# Designing a minibinder for a MazG catalytic core protein

The target is the NTP pyrophosphohydrolase MazG putative catalytic core domain-containing protein from Parcubacteria group bacterium ADurb.Bin216.

Target sequence: MSKDWQQDIVDFHKAMNHYIASKPEIPPEKVVRLRHRLIEEEMKETLKAIHMEDLVEIADGIADSIVVLLGTAVSYGIDIRPVWDEVNKSNMAKIGGGKDAGGKSLKPPGWTPPRIKEILDSQM

Starting binder: RPKTRFEQLFDALSPSTQALVRRYERVFDEGGSKEEFSAIFDAAAKSADFFIFVEAIFILKAELRAAQ

Here is the predicted structure of the unmutated complex.
Amino acid sequence: MSKDWQQDIVDFHKAMNHYIASKPEIPPEKVVRLRHRLIEEEMKETLKAIHMEDLVEIADGIADSIVVLLGTAVSYGIDIRPVWDEVNKSNMAKIGGGKDAGGKSLKPPGWTPPRIKEILDSQM
Amino acid sequence: RPKTRFEQLFDALSPSTQALVRRYERVFDEGGSKEEFSAIFDAAAKSADFFIFVEAIFILKAELRAAQ
Repeated sequence: MSKDWQQDIVDFHKAMNHYIASKPEIPPEKVVRLRHRLIEEEMKETLKAIHMEDLVEIADGIADSIVVLLGTAVSYGIDIRPVWDEVNKSNMAKIGGGKDAGGKSLKPPGWTPPRIKEILDSQM
Repeated sequence: RPKTRFEQLFDALSPSTQALVRRYERVFDEGGSKEEFSAIFDAAAKSADFFIFVEAIFILKAELRAAQ
């Protein structure tokens, strides 16, 4: 059975009576503030784990950050799965663009940014 | 002379967070425990300038390791 990470978080939000939006929208201010705080907290914990070179805590921090970001998608009514596919396609299209001196991928000719607005419009 | 990247970050920190950077260096030099480093990060996480602190500490740690 394939893993549907966002569905796991939808199920978790339902079980806990956490906010779920049905379509792409800005949720109430209290929800926005909560998502900001949770994202910031998990980023701080993950950065600490990386600095401490604690592989167990790094893995936990990565997983918890993904959970919080998926909960943000659920709270904003965004189905992140087609967004992920489009971003991944856009990133893979950078193959052939080379790299700058710092190792950052460069855009090849004809590369376009991911078409996120179109995806979200289709979810309205 | 121009400030190093570390000096720029350090000067942007509040005095209390600057004290945490100095404590990090002392703990590193003394061969301090993992728990002591963790406590420094936990204290810094309460401040508004935590992300500046983390960037500064990343540079400092690399410099301290290179000097060993």

Every structure and every effect on binding here is a computational prediction, and none is measured.

## 1. K34L, F37L and F51L

Do these mutations weaken the starting binder's predicted binding?

Result: Yes, they do. The binder's Leu34 and Leu37 still rest against target Met52, but Lys34's salt bridge to target Asp54 is gone. Where Phe51 packed against the target's Met43, Lys44 and Leu47, leucine only grazes Met43 and Leu47. Either loss could contribute. The starting design remains the parent.

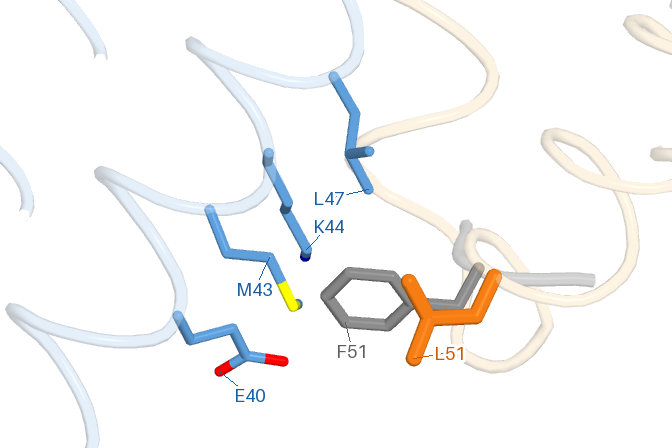
F51L near target Glu40, Met43, Lys44 and Leu47, with the old side chain gray, the new one orange and target residues blue. In every panel, a dashed line is a polar contact in that particular model; the discussion ignores those that don't recur across predictions.

## 2. F37Y and K61I

Is this pair predicted to favour binding?

Result: No, it is strongly unfavourable, and the mutant cannot be placed reliably. The parent's Phe37 packs against target Met52, while Lys61 lies against target His51, hydrogen-bonds to its backbone and pairs with Glu53. Isoleucine can form neither polar link, a plausible cause, though tyrosine's added hydroxyl may also matter.

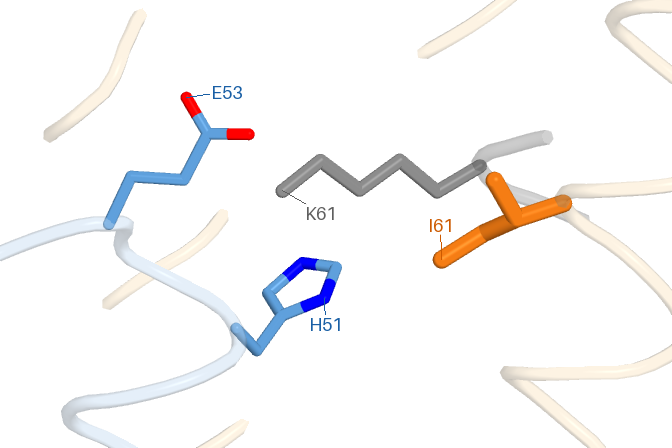
K61I beside target His51 and Glu53.

## 3. Y24E, F50V and R65M

Suppose we claim that this mutant is predicted to outbind the parent. Do you agree?

Result: Disagree; predicted binding is far worse, with no dependable arrangement. The mutations remove Tyr24's ring, which packs against and hydrogen-bonds to target His51, Phe50's ring against target Lys44, and Arg65's charge opposite target Glu53. We cannot tell which matters most.

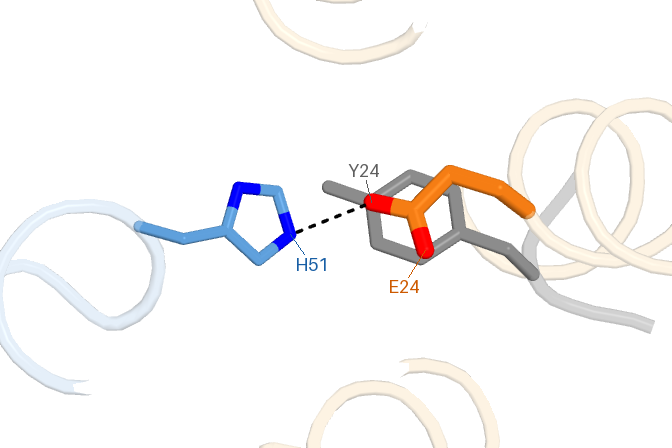
Y24E beside target His51.

## 4. S38W and F41D

Is this mutant predicted to bind more strongly?

Result: No, it appears to bind far more weakly, and its position is uncertain. The parent's Ser38 hydrogen-bonds to target Lys48, and Phe41 packs against target Lys48 and His51. Tryptophan may crowd the serine's site, while aspartate puts a charge where a nonpolar ring fitted.

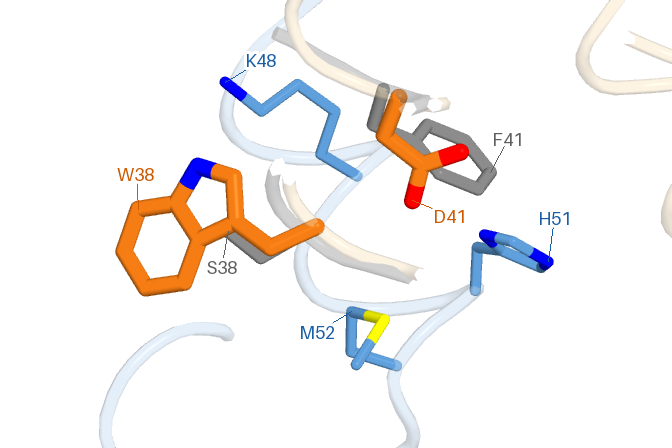
F41D and S38W near target Lys48, His51 and Met52.

## 5. S47E and F50Q

Does this mutant lose predicted affinity?

Result: Yes, a great deal, and no trustworthy complex emerges. The parent's loop residue Ser47 brushes target Lys44, and Phe50 packs against it. Glutamate might seem a natural partner for lysine, but lysine also has a hydrocarbon stem, which glutamine probably covers less well than phenylalanine.

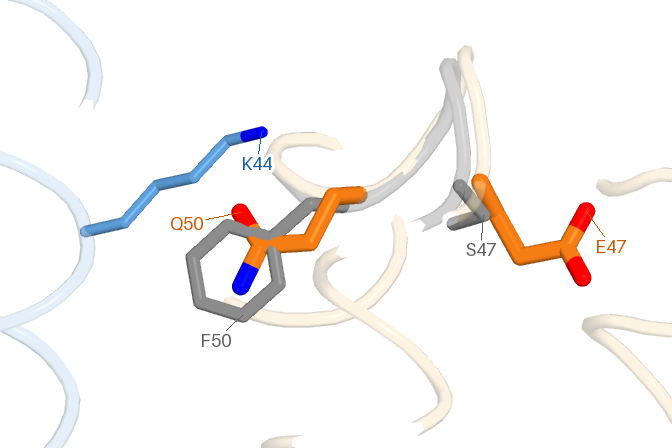
F50Q and S47E beside target Lys44.

## 6. S33P, K34R and I57L

Do these mutations weaken predicted binding?

Result: No, they strengthen it. The binder's Arg34 keeps lysine's packing on target Met52 and salt bridge to Asp54, and adds a hydrogen bond to the Met52 backbone. Leu57 meets target His51 as isoleucine did, and loop position 33 has no lasting target contact before or after. The new bond may help, but its effect is not isolated. This mutant becomes the parent.

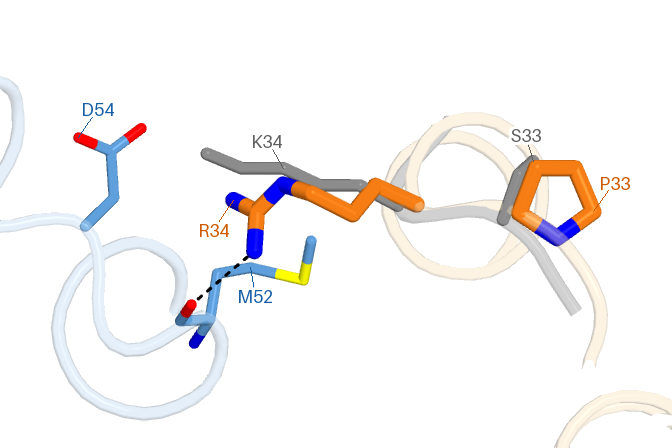
K34R and S33P with target Met52 and Asp54.

## 7. D42Q, L57I and F58H

Would you expect this combination to favour binding?

Result: It is predicted to be highly unfavourable, leaving the binding geometry unresolved. The parent's Asp42 sits near the like-charged target Glu45 but forms a salt bridge with target Lys48, so neutral glutamine gives up an attraction along with a repulsion. Also altered are Leu57, against target His51, and Phe58, which in this parent packs against target Ile50 and His51.

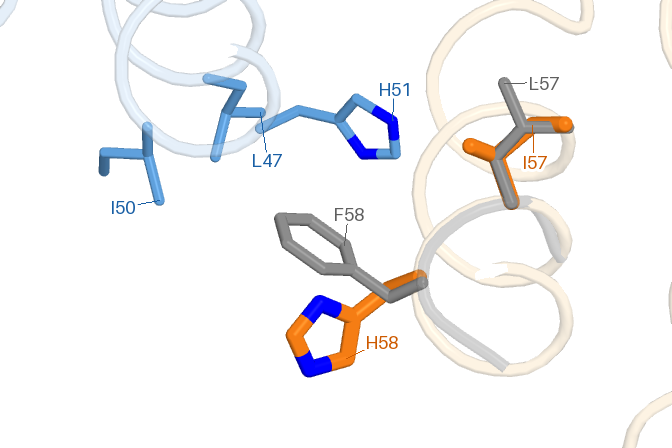
F58H and L57I near target Leu47, Ile50 and His51.

## 8. F41M and R65Q

The claim is that this mutant binds better in the prediction. Agree or disagree?

Result: Disagree; it is predicted to bind far worse. The binder's Met41 still packs against target Lys48 and His51, but Gln65 only skims target Glu53, where arginine made a salt bridge. The unchanged Phe58 also loses its packing on His51. The missing charge may be costly, and a flexible methionine may substitute poorly for a flat ring.

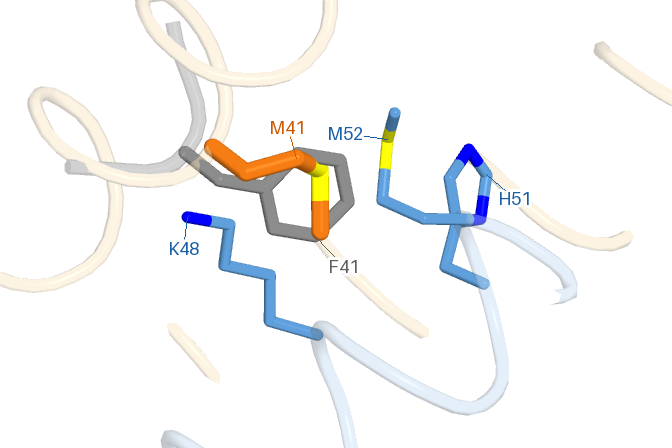
F41M near target Lys48, His51 and Met52.

## 9. R34T and F41N

Is stronger binding predicted for this mutant?

Result: No, binding appears far weaker, and no convincing placement is found. Threonine lacks the reach and charge with which the parent's Arg34 engages target Met52 and Asp54. Asparagine replaces Phe41's broad face against target Lys48 and His51 with a small polar group, which probably packs poorly.

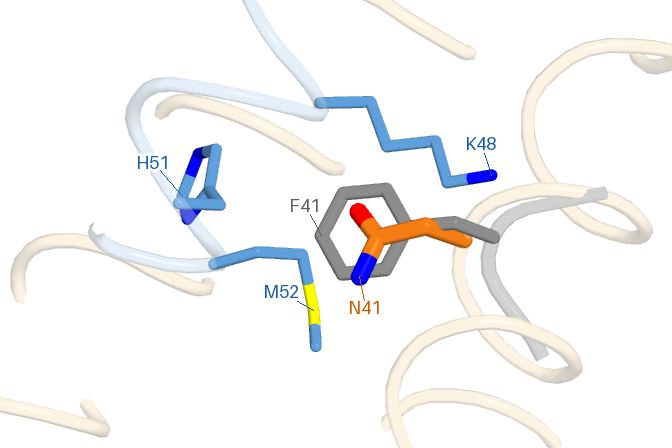
F41N near target Lys48, His51 and Met52.

## 10. Y24S, F37L and F41D

Does this mutant give up predicted affinity?

Result: Yes, the loss is large, and how it would dock is unclear. The parent's aromatic rings meet the target at His51 (Tyr24), Met52 (Phe37), and Lys48 and His51 (Phe41). Every replacement of Phe41 so far accompanies a large predicted loss, suggesting that the ring matters, although it never changes alone.

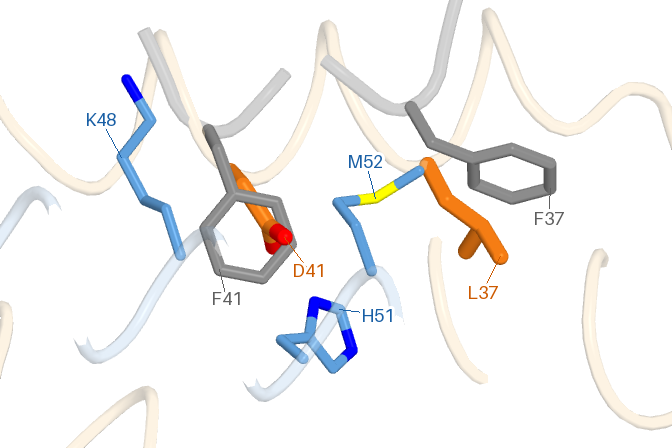
F41D and F37L near target Lys48, His51 and Met52.

## 11. R34P and K61R

Does this pair weaken predicted binding?

Result: No, binding looks about the same. The binder's Arg61 reproduces lysine's contacts with target His51 and Glu53, as suits another long, positive side chain. Pro34 loses arginine's hydrogen bond to target Met52 and salt bridge to Asp54, keeping only a light touch on Met52. Those links may be dispensable, or Arg61 may compensate. The parent is retained.

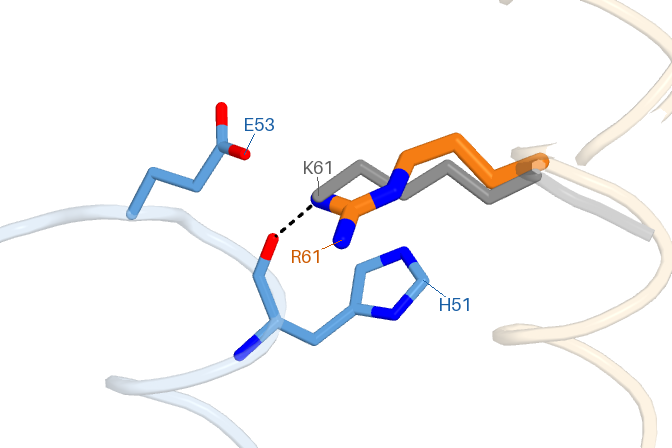
K61R beside target His51 and Glu53.

## 12. F58L and K61A

Is this a favourable change in the prediction?

Result: No, it is very unfavourable. The binder's Leu58 fails to hold Phe58's contacts with target Ile50 and His51. Ala61 scarcely reaches His51 and loses lysine's backbone hydrogen bond and salt bridge to target Glu53. Binder Phe51 also stops packing against target Lys44. Together with K61I and K61R, this suggests that position 61 needs both length and positive charge.

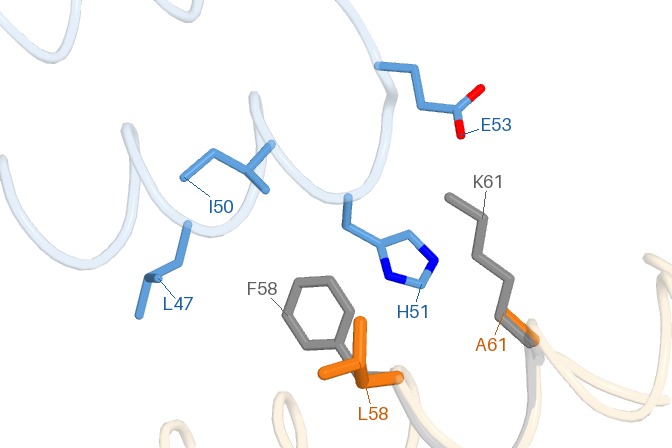
K61A and F58L near target Leu47, Ile50, His51 and Glu53.

## 13. L57I and F58L

Someone claims that this mutant should outbind the parent. Do you agree?

Result: Disagree; it is predicted to bind worse. The binder's Ile57 still packs against target His51, while Leu58 again lacks the ring's contacts with target Ile50 and His51. The drop is smaller than when F58L accompanies K61A, which fits an important role for Lys61. Either mutation here could be responsible.

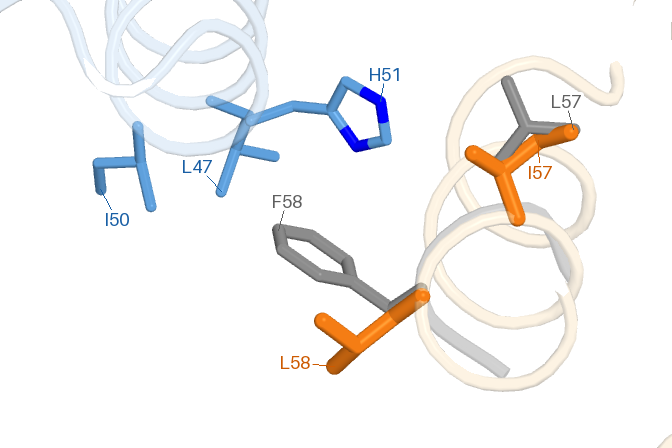
F58L and L57I near target Leu47, Ile50 and His51.

## 14. S47G and F58S

Is this mutant predicted to bind more tightly?

Result: Yes, it appears to. The binder's Gly47 brushes target Lys44 as serine did, and Ser58 trades packing on target Ile50 and His51 for a faint touch on His51. The contacts do not explain the gain, though glycine may let the loop settle differently. A ring at 58 is evidently optional, so its loss alone need not explain the F58L outcomes. This mutant becomes the parent.

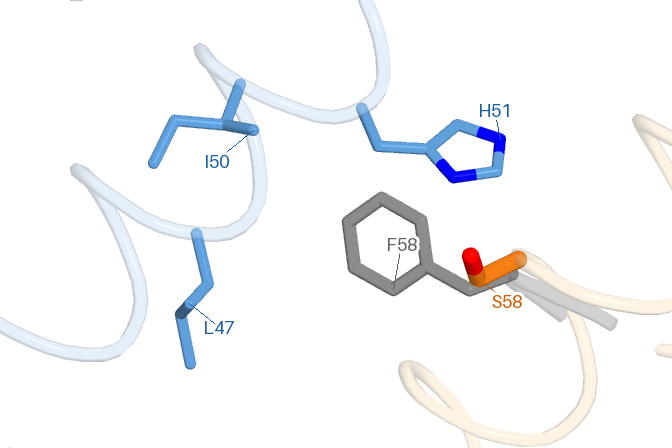
F58S near target Leu47, Ile50 and His51.

## 15. E36Q and V54A

Is predicted affinity lost with these mutations?

Result: No, it rises. Binder position 36 makes no persistent target contact with either side chain. Val54, by now only grazing target Leu47, loses that touch as alanine, while binder Phe50 gains packing against Leu47. The smaller residue may make room for the ring, though removing Glu36's charge could also contribute. Both mutations are carried forward.

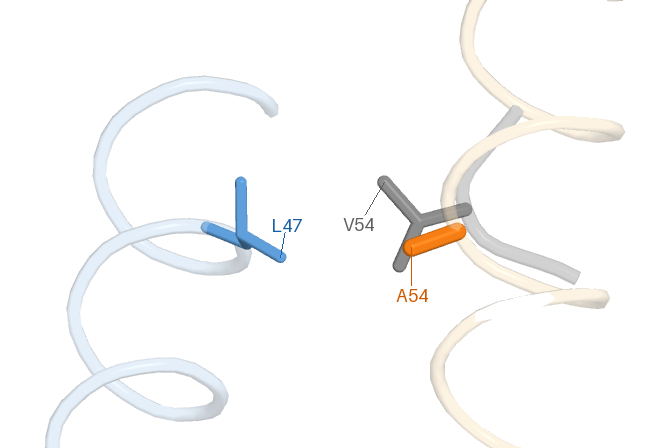
V54A near target Leu47.

## 16. R34H, F50L and R65H

Do these mutations weaken predicted binding?

Result: Yes, greatly, and the mutant has no well-defined position on the target. The parent's Arg34 packs against and hydrogen-bonds to target Met52, Phe50 covers target Lys44 and Leu47, and Arg65 pairs with target Glu53. Histidine is shorter than arginine and mostly neutral, and leucine offers less surface than phenylalanine, so several contacts may suffer together.

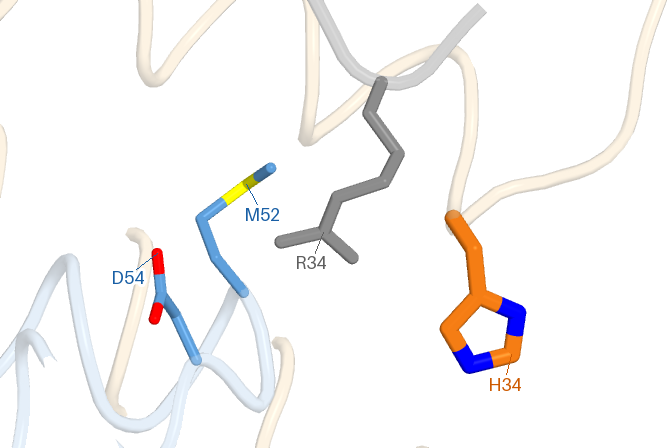
R34H near target Met52 and Asp54, with the mutant laid onto the parent's pose.

## What this target wants from a binder

The best design is mutant 15, which carries S33P, K34R, E36Q, S47G, V54A, I57L and F58S. It is predicted to bind far better than the start, with a confidently modelled interface.

Final binder: RPKTRFEQLFDALSPSTQALVRRYERVFDEGGPREQFSAIFDAAAKGADFFIFAEALSILKAELRAAQ

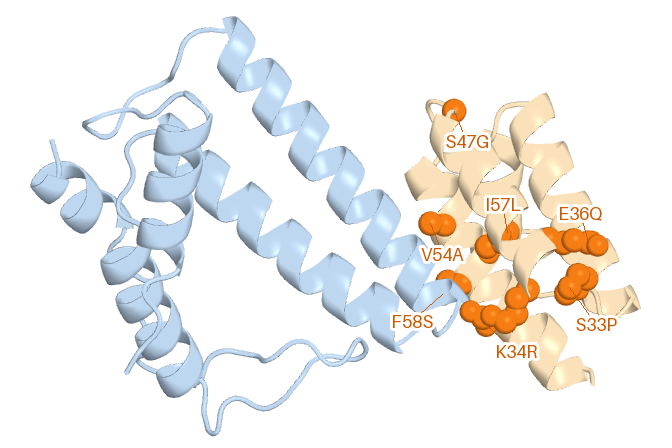
The final complex, with the target pale blue, the binder pale orange and side chains that differ from the start as orange spheres.

The predictions favour aromatic and nonpolar cover along the target helix, mainly from the binder's third and fourth helices. Binder Phe51 meets target Glu40, Met43, Lys44 and Leu47, and Phe50 meets Lys44 and Leu47. Binder Phe41 lies against target Lys48 and His51, Tyr24 and Leu57 against His51, and Phe37 against Met52.

They also favour complementary polar groups. The binder's Ser38 and Asp42 engage target Lys48, and Ala45 makes a backbone hydrogen bond with target Lys44. Lysine or arginine at 61 links to the target's His51 backbone and Glu53, which also pairs with binder Arg65. Binder Arg34 hydrogen-bonds to the target's Met52 backbone, but appears less essential.

Small residues at binder positions 47, 54 and 58 accompany predicted gains, so more contact is not always better. The predictions argue against removing the rings at 24, 37, 41, 50 and 51, or the charges at 42, 61 and 65. Because every mutant combines mutations, these preferences for individual positions remain inferences.